The target was an RNase III domain-containing protein from Phytophthora.

Target sequence: MASAKPTYVKGRVTISAGALESLIGAIYLDQGMETAMKFVTTHILPRAVEYATRDVIWEPIVELQNLLQGHYYGQPVYKYIPAPLNASKYTVELYVKGRPILKVSADSYKLARGRAAEAAYWHFEKLLGPAS

Starting minibinder: SAEVRFIKGLIQVLQESDDPMEQLLTILLIKAQVAATPLSERDIRRFIRLVNRPADPNGPYSEAVRAVAREVIDILRAKQ

Here is the predicted structure of the unmutated complex.
């Protein structure tokens, strides 16, 4: 299915050859058309398609809150587990309806919270169905 | 839609990228796809929120990337 031409197809994602050529031509500055096209098809498009097909959650805190709110399932509450100064790992525990759902550690509270929200999103999406 | 999911995927590539050329090509791809794709008001607001980061005048991206990001926001606002 994938060809050497600018058309790119994987799963249900299709990028027309005309759209790719127009885009590459518009950004063709000092790289040459063939070089820019090869860069895009090698380094950008496969990753973008992979993320599109894997349902990557890009704002997990907002998306989780919207999912739960839409199903009247409460709101997520994040507990920041105390850590010593300059700790290398920071832990967040996520609660919904007063129940602990999961606990995530990461290099910062912000990262841990985001990862906890993302994991919880898939848990509750499976349980409750998709966001409306 | 598959087109909306693809735009989301491009935004993720931009967010992960440390390569200035990759960043510029990716934001230009985002611009083209946003211009060509009918979007719901919810998706428009979501995309504006996400593209505000690379448009940030104090952010880590080059001025070329920031300029294109502002154009993307203008296109999104025009769709509202």
């Amino acid at each position: 299915m994938a060809s050497a031409k600018p058309t790119y197809v994987k799963g249900r994602v299709t990028i027309s050859a005309g759209a790719l050529e127009s885009l590459i031509g518009a950004i063709y500055l000092d790289q040459g058309m063939e070089t820019a096209m090869k860069f895009v098809t090698t380094h950008i498009l496969p990753r973008a398609v992979e993320y599109a097909t894997r349902d990557v959650i890009w704002e997990p805190i907002v998306e989780l809150q919207n999912l739960l709110q839409g199903h009247y399932y409460g709101q997520p509450v994040y507990k920041y587990i105390p850590a010593p100064l300059n700790a290398s790992k920071y832990t967040v525990e996520l609660y919904v309806k007063g129940r602990p759902i999961l606990k995530v550690s990461a290099d910062s509270y912000k990262l841990a919270r985001g990862r906890a929200a993302e994991a919880a999103y898939w848990h509750f999406e499976k349980l409750l169905g998709p966001a409306s | 839609s598959a087109e909306v999911r693809f735009i989301k995927g491009l935004i993720q590539v931009l967010q992960e990228s440390d390569d200035p050329m990759e960043q510029l090509l990716t934001i230009l791809l985002i611009k083209a796809q946003v211009a060509a794709t009918p979007l719901s008001e919810r998706d428009i607001r979501r995309f504006i929120r996400l593209v505000n980061r690379p448009a940030d005048p104090n952010g880590p991206y080059s001025e070329a990337v920031r300029a294109v990001a502002r154009e993307v926001i203008d296109i999104l606002r025009a769709k509202q």

All structures were generated by a model, and every effect on binding was predicted by scoring them rather than measured.

## Trial 1: Leu25Phe

Leu25Phe, in the binder's second helix, was about level with the starting design by the score. Leucine had rested against target Ile27, Phe39, Val40 and Ile44. The ring kept Ile27 and Phe39 but exchanged the others for Gln31 and Ala36, so the extra bulk apparently relocated the packing without improving it. The starting design remained the template.

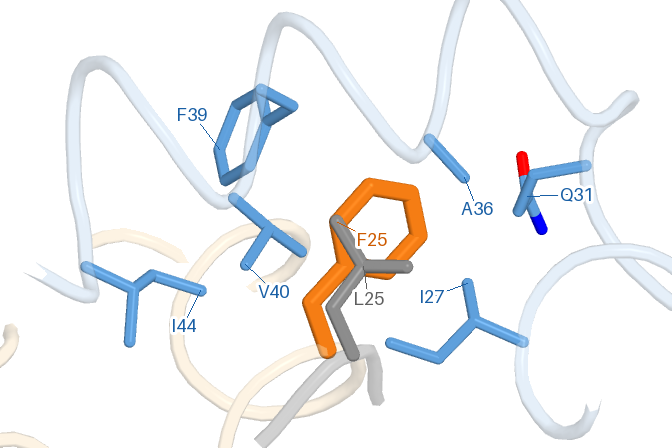
Leu25Phe, with the old side chain gray, the new one orange, and target Ile27, Gln31, Ala36, Phe39, Val40 and Ile44 blue. In every panel, a dashed line is a polar contact in that particular model; only those that persist from model to model count as bonds in the text.

## Trial 2: Glu22Asp

Glu22Asp, also in helix 2, was predicted to destabilize the complex and was dropped. Glutamate had lain against target Phe39 and Ile44 while forming a salt bridge with Arg47. Aspartate has the same charge but is one methylene shorter, perhaps too short for both jobs. The variant could not be placed reliably, so that explanation stayed tentative.

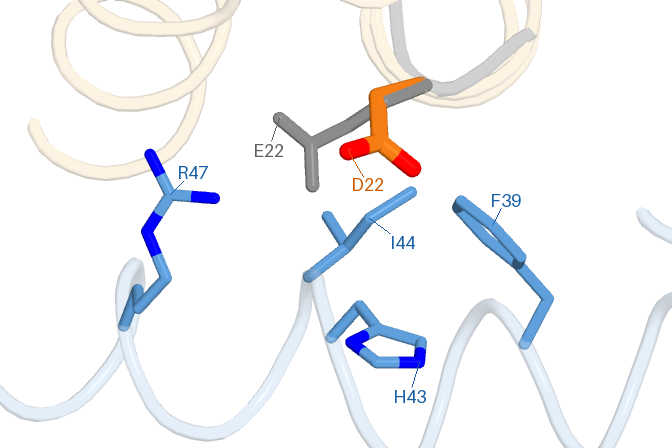
Glu22Asp overlaid on the earlier pose, near target Phe39, His43, Ile44 and Arg47.

## Trial 3: Gln12Arg

In helix 1, Gln12Arg was far superior by the score and became the template. Glutamine had contacted only target Tyr51. Arginine kept that contact, reached Val56 and Pro60, hydrogen-bonded to the Ile57 backbone and formed a salt bridge with Glu118. Its long aliphatic stem and charged tip seemed well matched to a nonpolar patch with an acid beside it.

Nearby, binder Arg5 gained contact with target Asp55, while binder Lys8 gained a salt bridge to that aspartate and a hydrogen bond to the target's Val56 backbone.

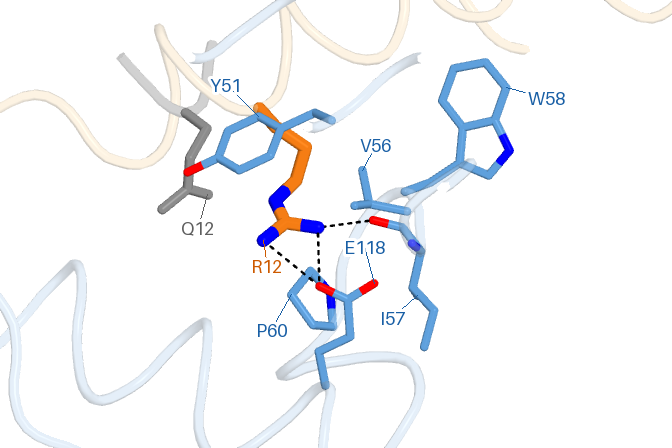
Gln12Arg among target Tyr51, Val56, Ile57, Pro60 and Glu118.

## Trial 4: Phe47Leu

The helix 3 mutation Phe47Leu was predicted to stabilize the complex and was carried forward. Both side chains sat against target Trp58, but with leucine present, binder Ile11 also met that tryptophan and binder Gln15 hydrogen-bonded to its backbone. The smaller residue may have let helix 1 settle more closely around it.

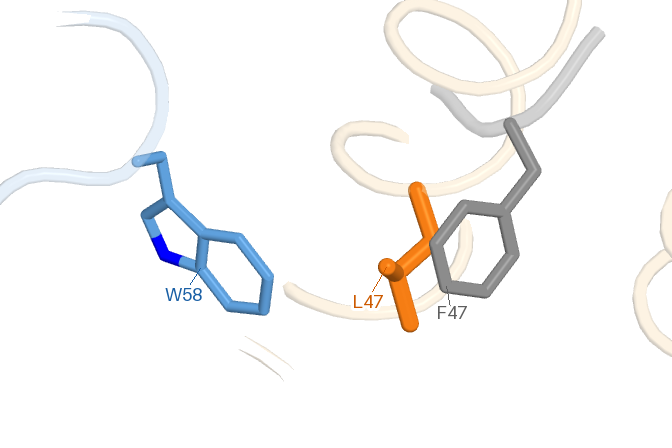
Phe47Leu beside target Trp58.

## Trial 5: Gln33Lys

Gln33Lys, in helix 2, came out far inferior by the score and was discarded. Glutamine had no consistent partner, and lysine only grazed target Thr14. Binder Met21 picked up target Tyr28, while binder Val4 and Arg5 lost target Trp58 and Asp55, respectively. These small rearrangements did not clearly explain so large a penalty.

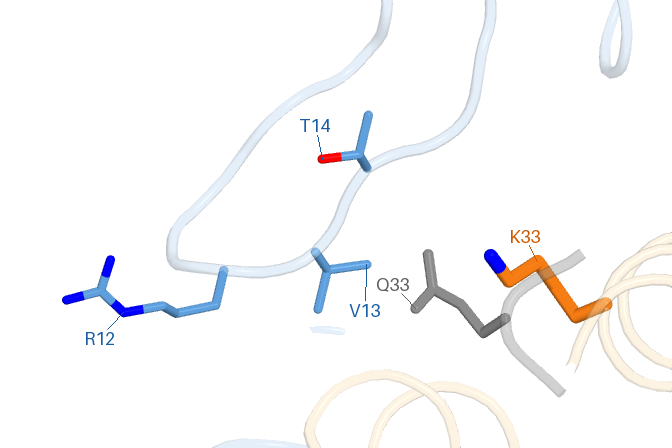
Gln33Lys near target Arg12, Val13 and Thr14.

## Trial 6: Ala2Arg and Asp18Trp

Ala2Arg in helix 1 and Asp18Trp in the following loop were together predicted to destabilize the complex greatly, and neither was kept. Ala2 had made no lasting contact, whereas Asp18 had formed a salt bridge with target Lys110. Trading that charge pair for a bulky neutral ring was a plausible cost, but the variant's binding geometry was uncertain and neither mutation was tested alone.

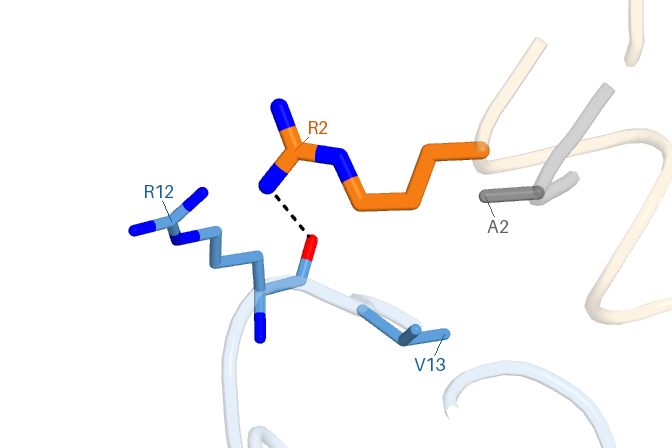
Ala2Arg near target Arg12 and Val13.

## Trial 7: Arg12Asn

By the score, Arg12Asn in helix 1 was far inferior to the template, so arginine stayed. The short, neutral amide retained target Tyr51 but lost Val56, Pro60, the Ile57 backbone bond and the Glu118 salt bridge. The binder also shifted, and other helix 1 contacts with target Asp55 and Trp58 disappeared. Like the original glutamine, asparagine seemed to lack the reach and charge this site favored.

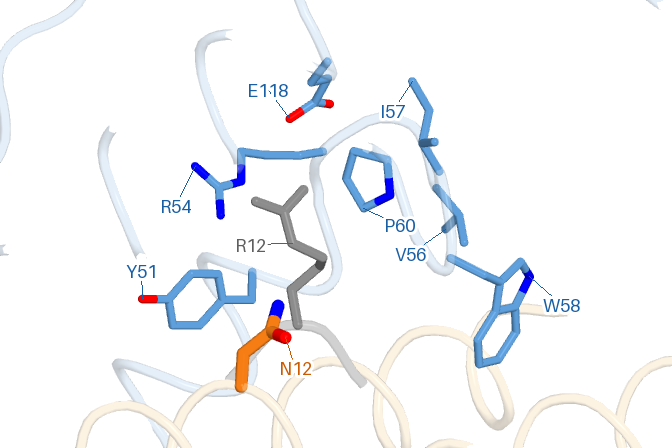
Arg12Asn with target Tyr51, Val56, Ile57, Pro60 and Glu118.

## Trial 8: Arg46Leu

Arg46Leu, in helix 3, was inferior by the score and was set aside. Arginine had leaned on target Trp58, while leucine found no regular partner. Binder Val4 also lost that tryptophan, and binder Arg5 and Lys8 lost target Asp55. Arginine can lay its flat, charged end against an aromatic ring, an interaction that a shorter aliphatic residue probably could not replace.

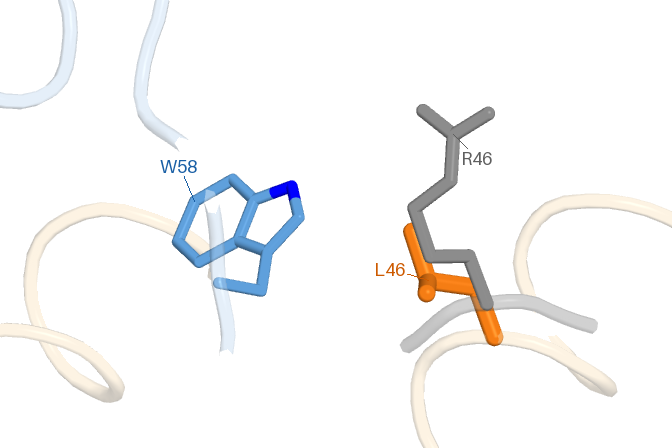
Arg46Leu beside target Trp58.

## Trial 9: Arg46Tyr

At the same position, Arg46Tyr was predicted to destabilize the complex strongly, leaving the template unchanged. Tyrosine only skimmed target Trp58. Binder Arg12 gained contact with that ring, but binder Val4 lost it, and binder Lys8 parted from target Asp55 and Val56. Aromatic stacking depends on geometry, and tyrosine apparently could not sit where the flexible arginine had.

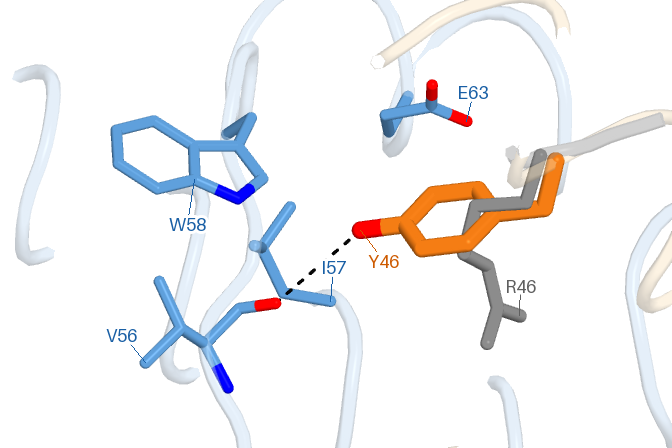
Arg46Tyr, with the old binder overlaid on the new pose, near target Val56, Ile57, Trp58 and Glu63.

## Trial 10: Lys8Met and Arg46Lys

Combining Lys8Met in helix 1 with Arg46Lys in helix 3 gave a design far inferior by the score, which was dropped. Methionine kept Lys8's contact with target Trp58 but not its Val56 packing or Asp55 salt bridge. Binder Lys46 did not engage the target steadily, hinting that positive charge alone could not substitute for arginine.

Binder Arg5, Asp18 and Leu47 also lost target Asp55, Lys110 and Trp58, respectively. The penalty could not be divided between the mutations.

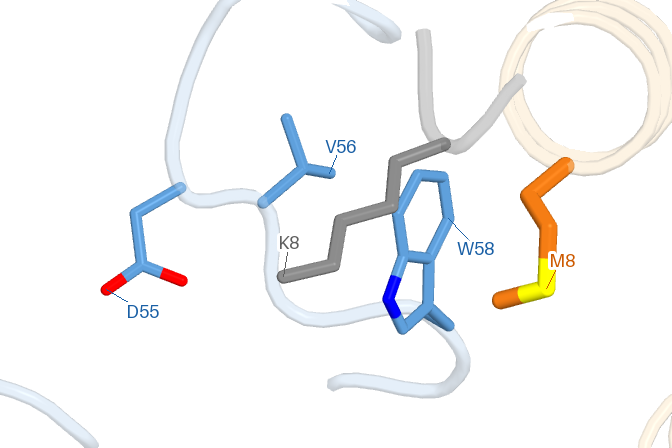
Lys8Met beside target Asp55, Val56 and Trp58.

## Trial 11: Leu28Asn

Leu28Asn, in helix 2, left predicted stability essentially unchanged and was not adopted. Leucine had contacted target Leu23, and asparagine contacted both Leu23 and Ile27. Since a small polar residue served about as well, hydrophobic burial here probably contributed little.

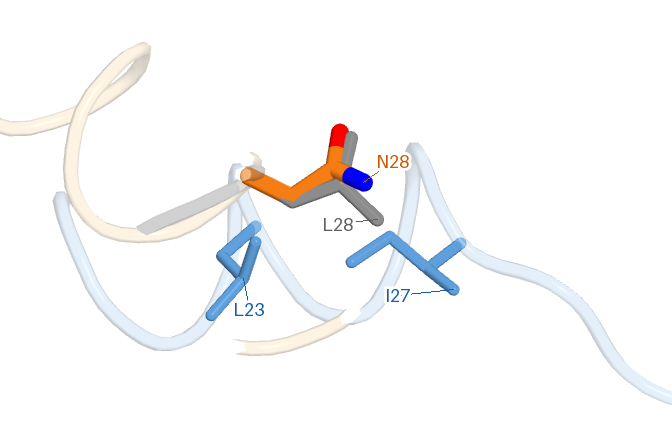
Leu28Asn, with the old binder superimposed on the new pose, near target Leu23 and Ile27.

## Trial 12: Arg46Ala

A large destabilization was predicted for Arg46Ala in helix 3, and the template kept its arginine. The methyl group no longer reached target Trp58. As with leucine, binder Val4 lost that tryptophan, and binder Arg5 and Lys8 lost target Asp55. The recurring pattern suggested that Arg46 helped seat helix 1 too, although the contacts did not show why leucine had cost less.

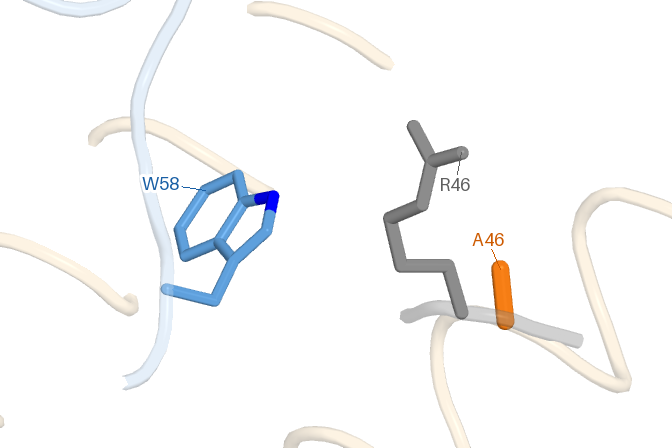
Arg46Ala next to target Trp58.

## Trial 13: Gln15Ile and Leu50Ile

Gln15Ile in helix 1 and Leu50Ile in helix 3 were jointly superior by the score, and both entered the template. Gln15 had hydrogen-bonded to the target's Trp58 backbone and, through its own backbone, to target Lys110. Ile15 made only glancing contact with those residues and with target Glu59 and Pro60. Ile50 packed against target Trp58 and Glu59, just as leucine had.

A subtly better fit was possible, but the contacts offered no clear reason for the gain, and neither mutation could be credited alone.

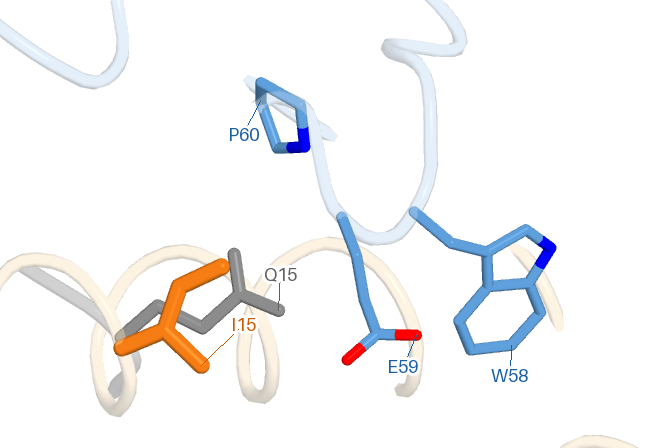
Gln15Ile near target Trp58, Glu59 and Pro60.

## Trial 14: Lys8Gly

Lys8Gly, in helix 1, roughly tied with the template by the score, so lysine was retained. Glycine gave up the salt bridge to target Asp55 and the interactions with Val56, and scarcely reached Trp58. Binder Glu16 also lost its salt bridge to target Arg47.

Meanwhile, binder Ile15, Arg49 and Ile50 gained packing against target Glu59, Asn66 and Glu63, respectively. Either those gains compensated, or lysine's interactions were worth less than they looked.

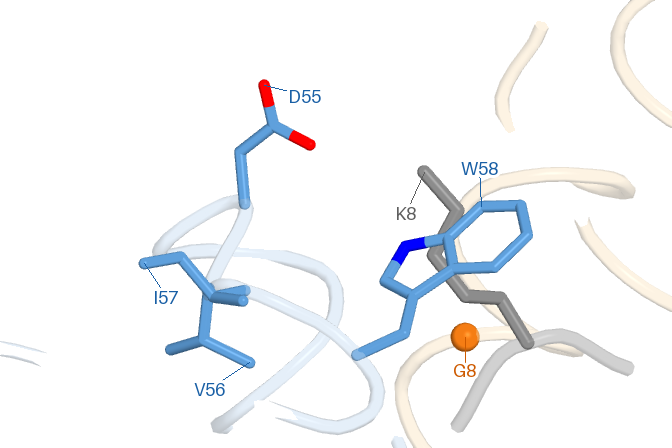
Lys8Gly alongside target Asp55, Val56, Ile57 and Trp58.

## Trial 15: Leu28Arg and Asp74Glu

Leu28Arg in helix 2, paired with Asp74Glu in helix 4, made no appreciable difference to predicted stability, and the template stood. Arg28 exchanged target Leu23 for Ile27 and a salt bridge with Asp30. Binder Leu29 gained target Leu23 and Ile44, and binder Gln33 also met Leu23. Position 74 had no persistent target contact with either acid. The new salt bridge brought no evident net benefit, possibly because pairing charges means stripping some water from them.

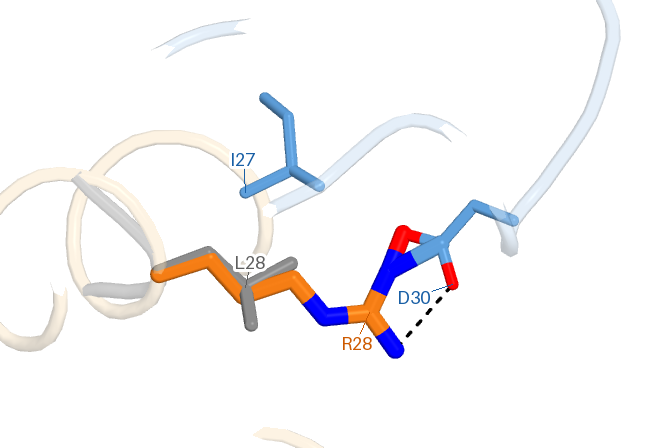
Leu28Arg, with the old binder placed on the new pose, near target Ile27 and Asp30.

## Trial 16: Arg5Met and Arg53Gly

Arg5Met in helix 1 plus Arg53Gly in helix 3 was predicted to destabilize the complex severely and was rejected. Arg5 had packed against target Ala52 and hydrogen-bonded to its backbone, while Arg53 had formed a salt bridge with target Glu59. Neither replacement could supply the same polar interaction. With no dependable model of the bound variant, this trial could not show which loss mattered more.

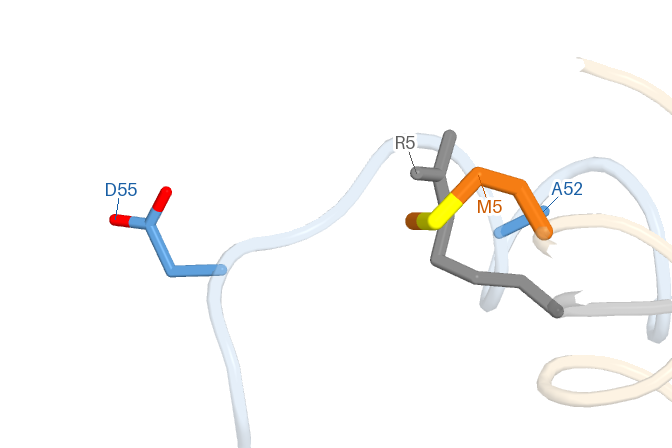
Arg5Met near target Ala52 and Asp55.

## Trial 17: Arg5Phe and Asp19Ser

With Arg5Phe in helix 1 and Asp19Ser in the adjoining loop, the design was far inferior by the score and was not kept. Phenylalanine still lay against target Ala52 but could not donate the hydrogen bond, and serine lost Asp19's faint contact with target Phe39.

Binder Val13 lost target Tyr51, while binder Ile15 gained target Glu59 and binder Arg49 gained target Val62 and Asn66. The missing hydrogen bond was a reasonable suspect, though the second mutation clouded the comparison.

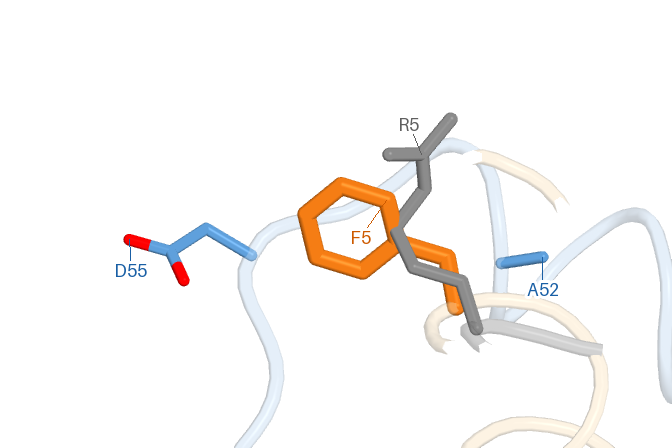
Arg5Phe beside target Ala52 and Asp55.

## Trial 18: Arg5Asn and Arg12Tyr

The helix 1 pair Arg5Asn and Arg12Tyr was predicted to be strongly destabilizing, so both arginines stayed. Asn5 touched target Ala52 without bonding to its backbone. Tyr12 preserved the contacts with target Tyr51, Val56 and Ile57 but lost Pro60 and the Glu118 salt bridge, and binder Lys8 let go of target Val56. Either mutation, or both, could have caused the decline, since each removed a polar interaction.

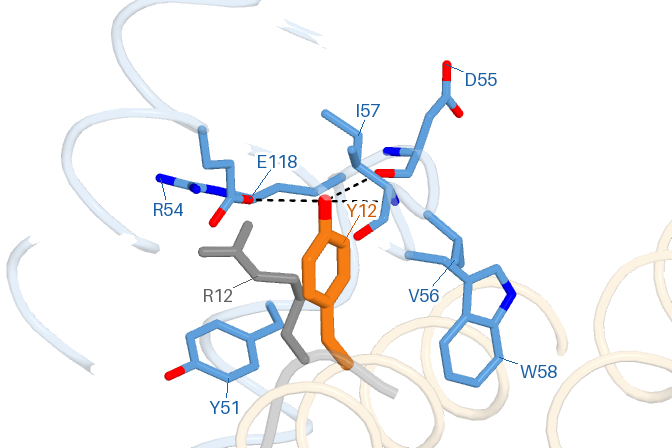
Arg12Tyr among target Tyr51, Val56, Ile57 and Glu118.

## Trial 19: Arg5Met

On its own, Arg5Met in helix 1 was far inferior by the score and was discarded. Methionine preserved the packing against target Ala52 but not the hydrogen bond to its backbone. This isolated position 5 and suggested that arginine's charged, hydrogen-bonding tip was what mattered. That reading also fitted phenylalanine, which has no side-chain donor, and asparagine, whose donor probably fell short.

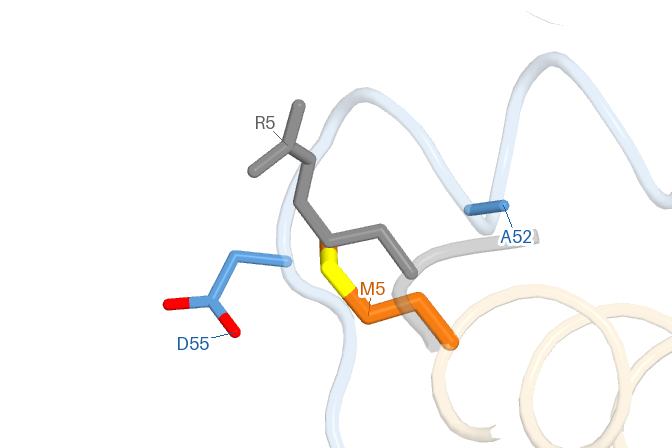
Arg5Met with target Ala52 and Asp55.

## What the predictions favored

The best design was the template from trial 13, carrying Gln12Arg, Gln15Ile, Phe47Leu and Leu50Ile. It was far superior to the start by the score, and its interface was predicted with confidence.

Final sequence: SAEVRFIKGLIRVLIESDDPMEQLLTILLIKAQVAATPLSERDIRRLIRIVNRPADPNGPYSEAVRAVAREVIDILRAKQ

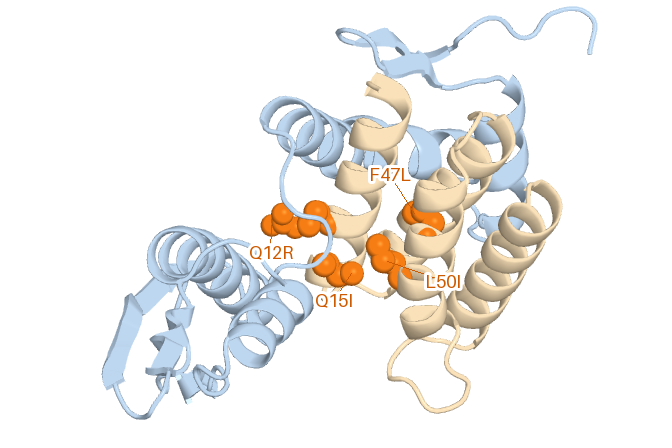
The final complex, with the target pale blue, the binder pale orange and side chains that differ from the start as orange spheres.

Above all, the predictions favored arginine at binder positions 5, 12 and 46. Arg5 bonded to the target's Ala52 backbone, Arg12 reached across target Tyr51, Val56 and Pro60 to Glu118, and Arg46 lay against target Trp58. Every variant that replaced one of them was inferior by the score.

Around target Trp58, the favored design placed aliphatic side chains from binder Val4, Ile11, Leu47 and Ile50, with leucine preferred to phenylalanine at 47. Ile15 and Ile50 were supported only as a pair. Binder Phe6, Leu10 and Val13 covered a largely nonpolar patch around target Ala48, though they were never varied.

Glutamate was preferred to aspartate at binder position 22, opposite target Arg47. Binder Glu16, Asp18 and Arg53 formed further salt bridges with target Arg47, Lys110 and Glu59, respectively, but none was mutated alone. Binder positions 8, 25 and 28 each tolerated a substitution without benefit.

The predictions argued against shortening Glu22, introducing lysine at binder position 33, and replacing the key arginines with shorter, hydrophobic or aromatic residues, even when the replacement still touched the target.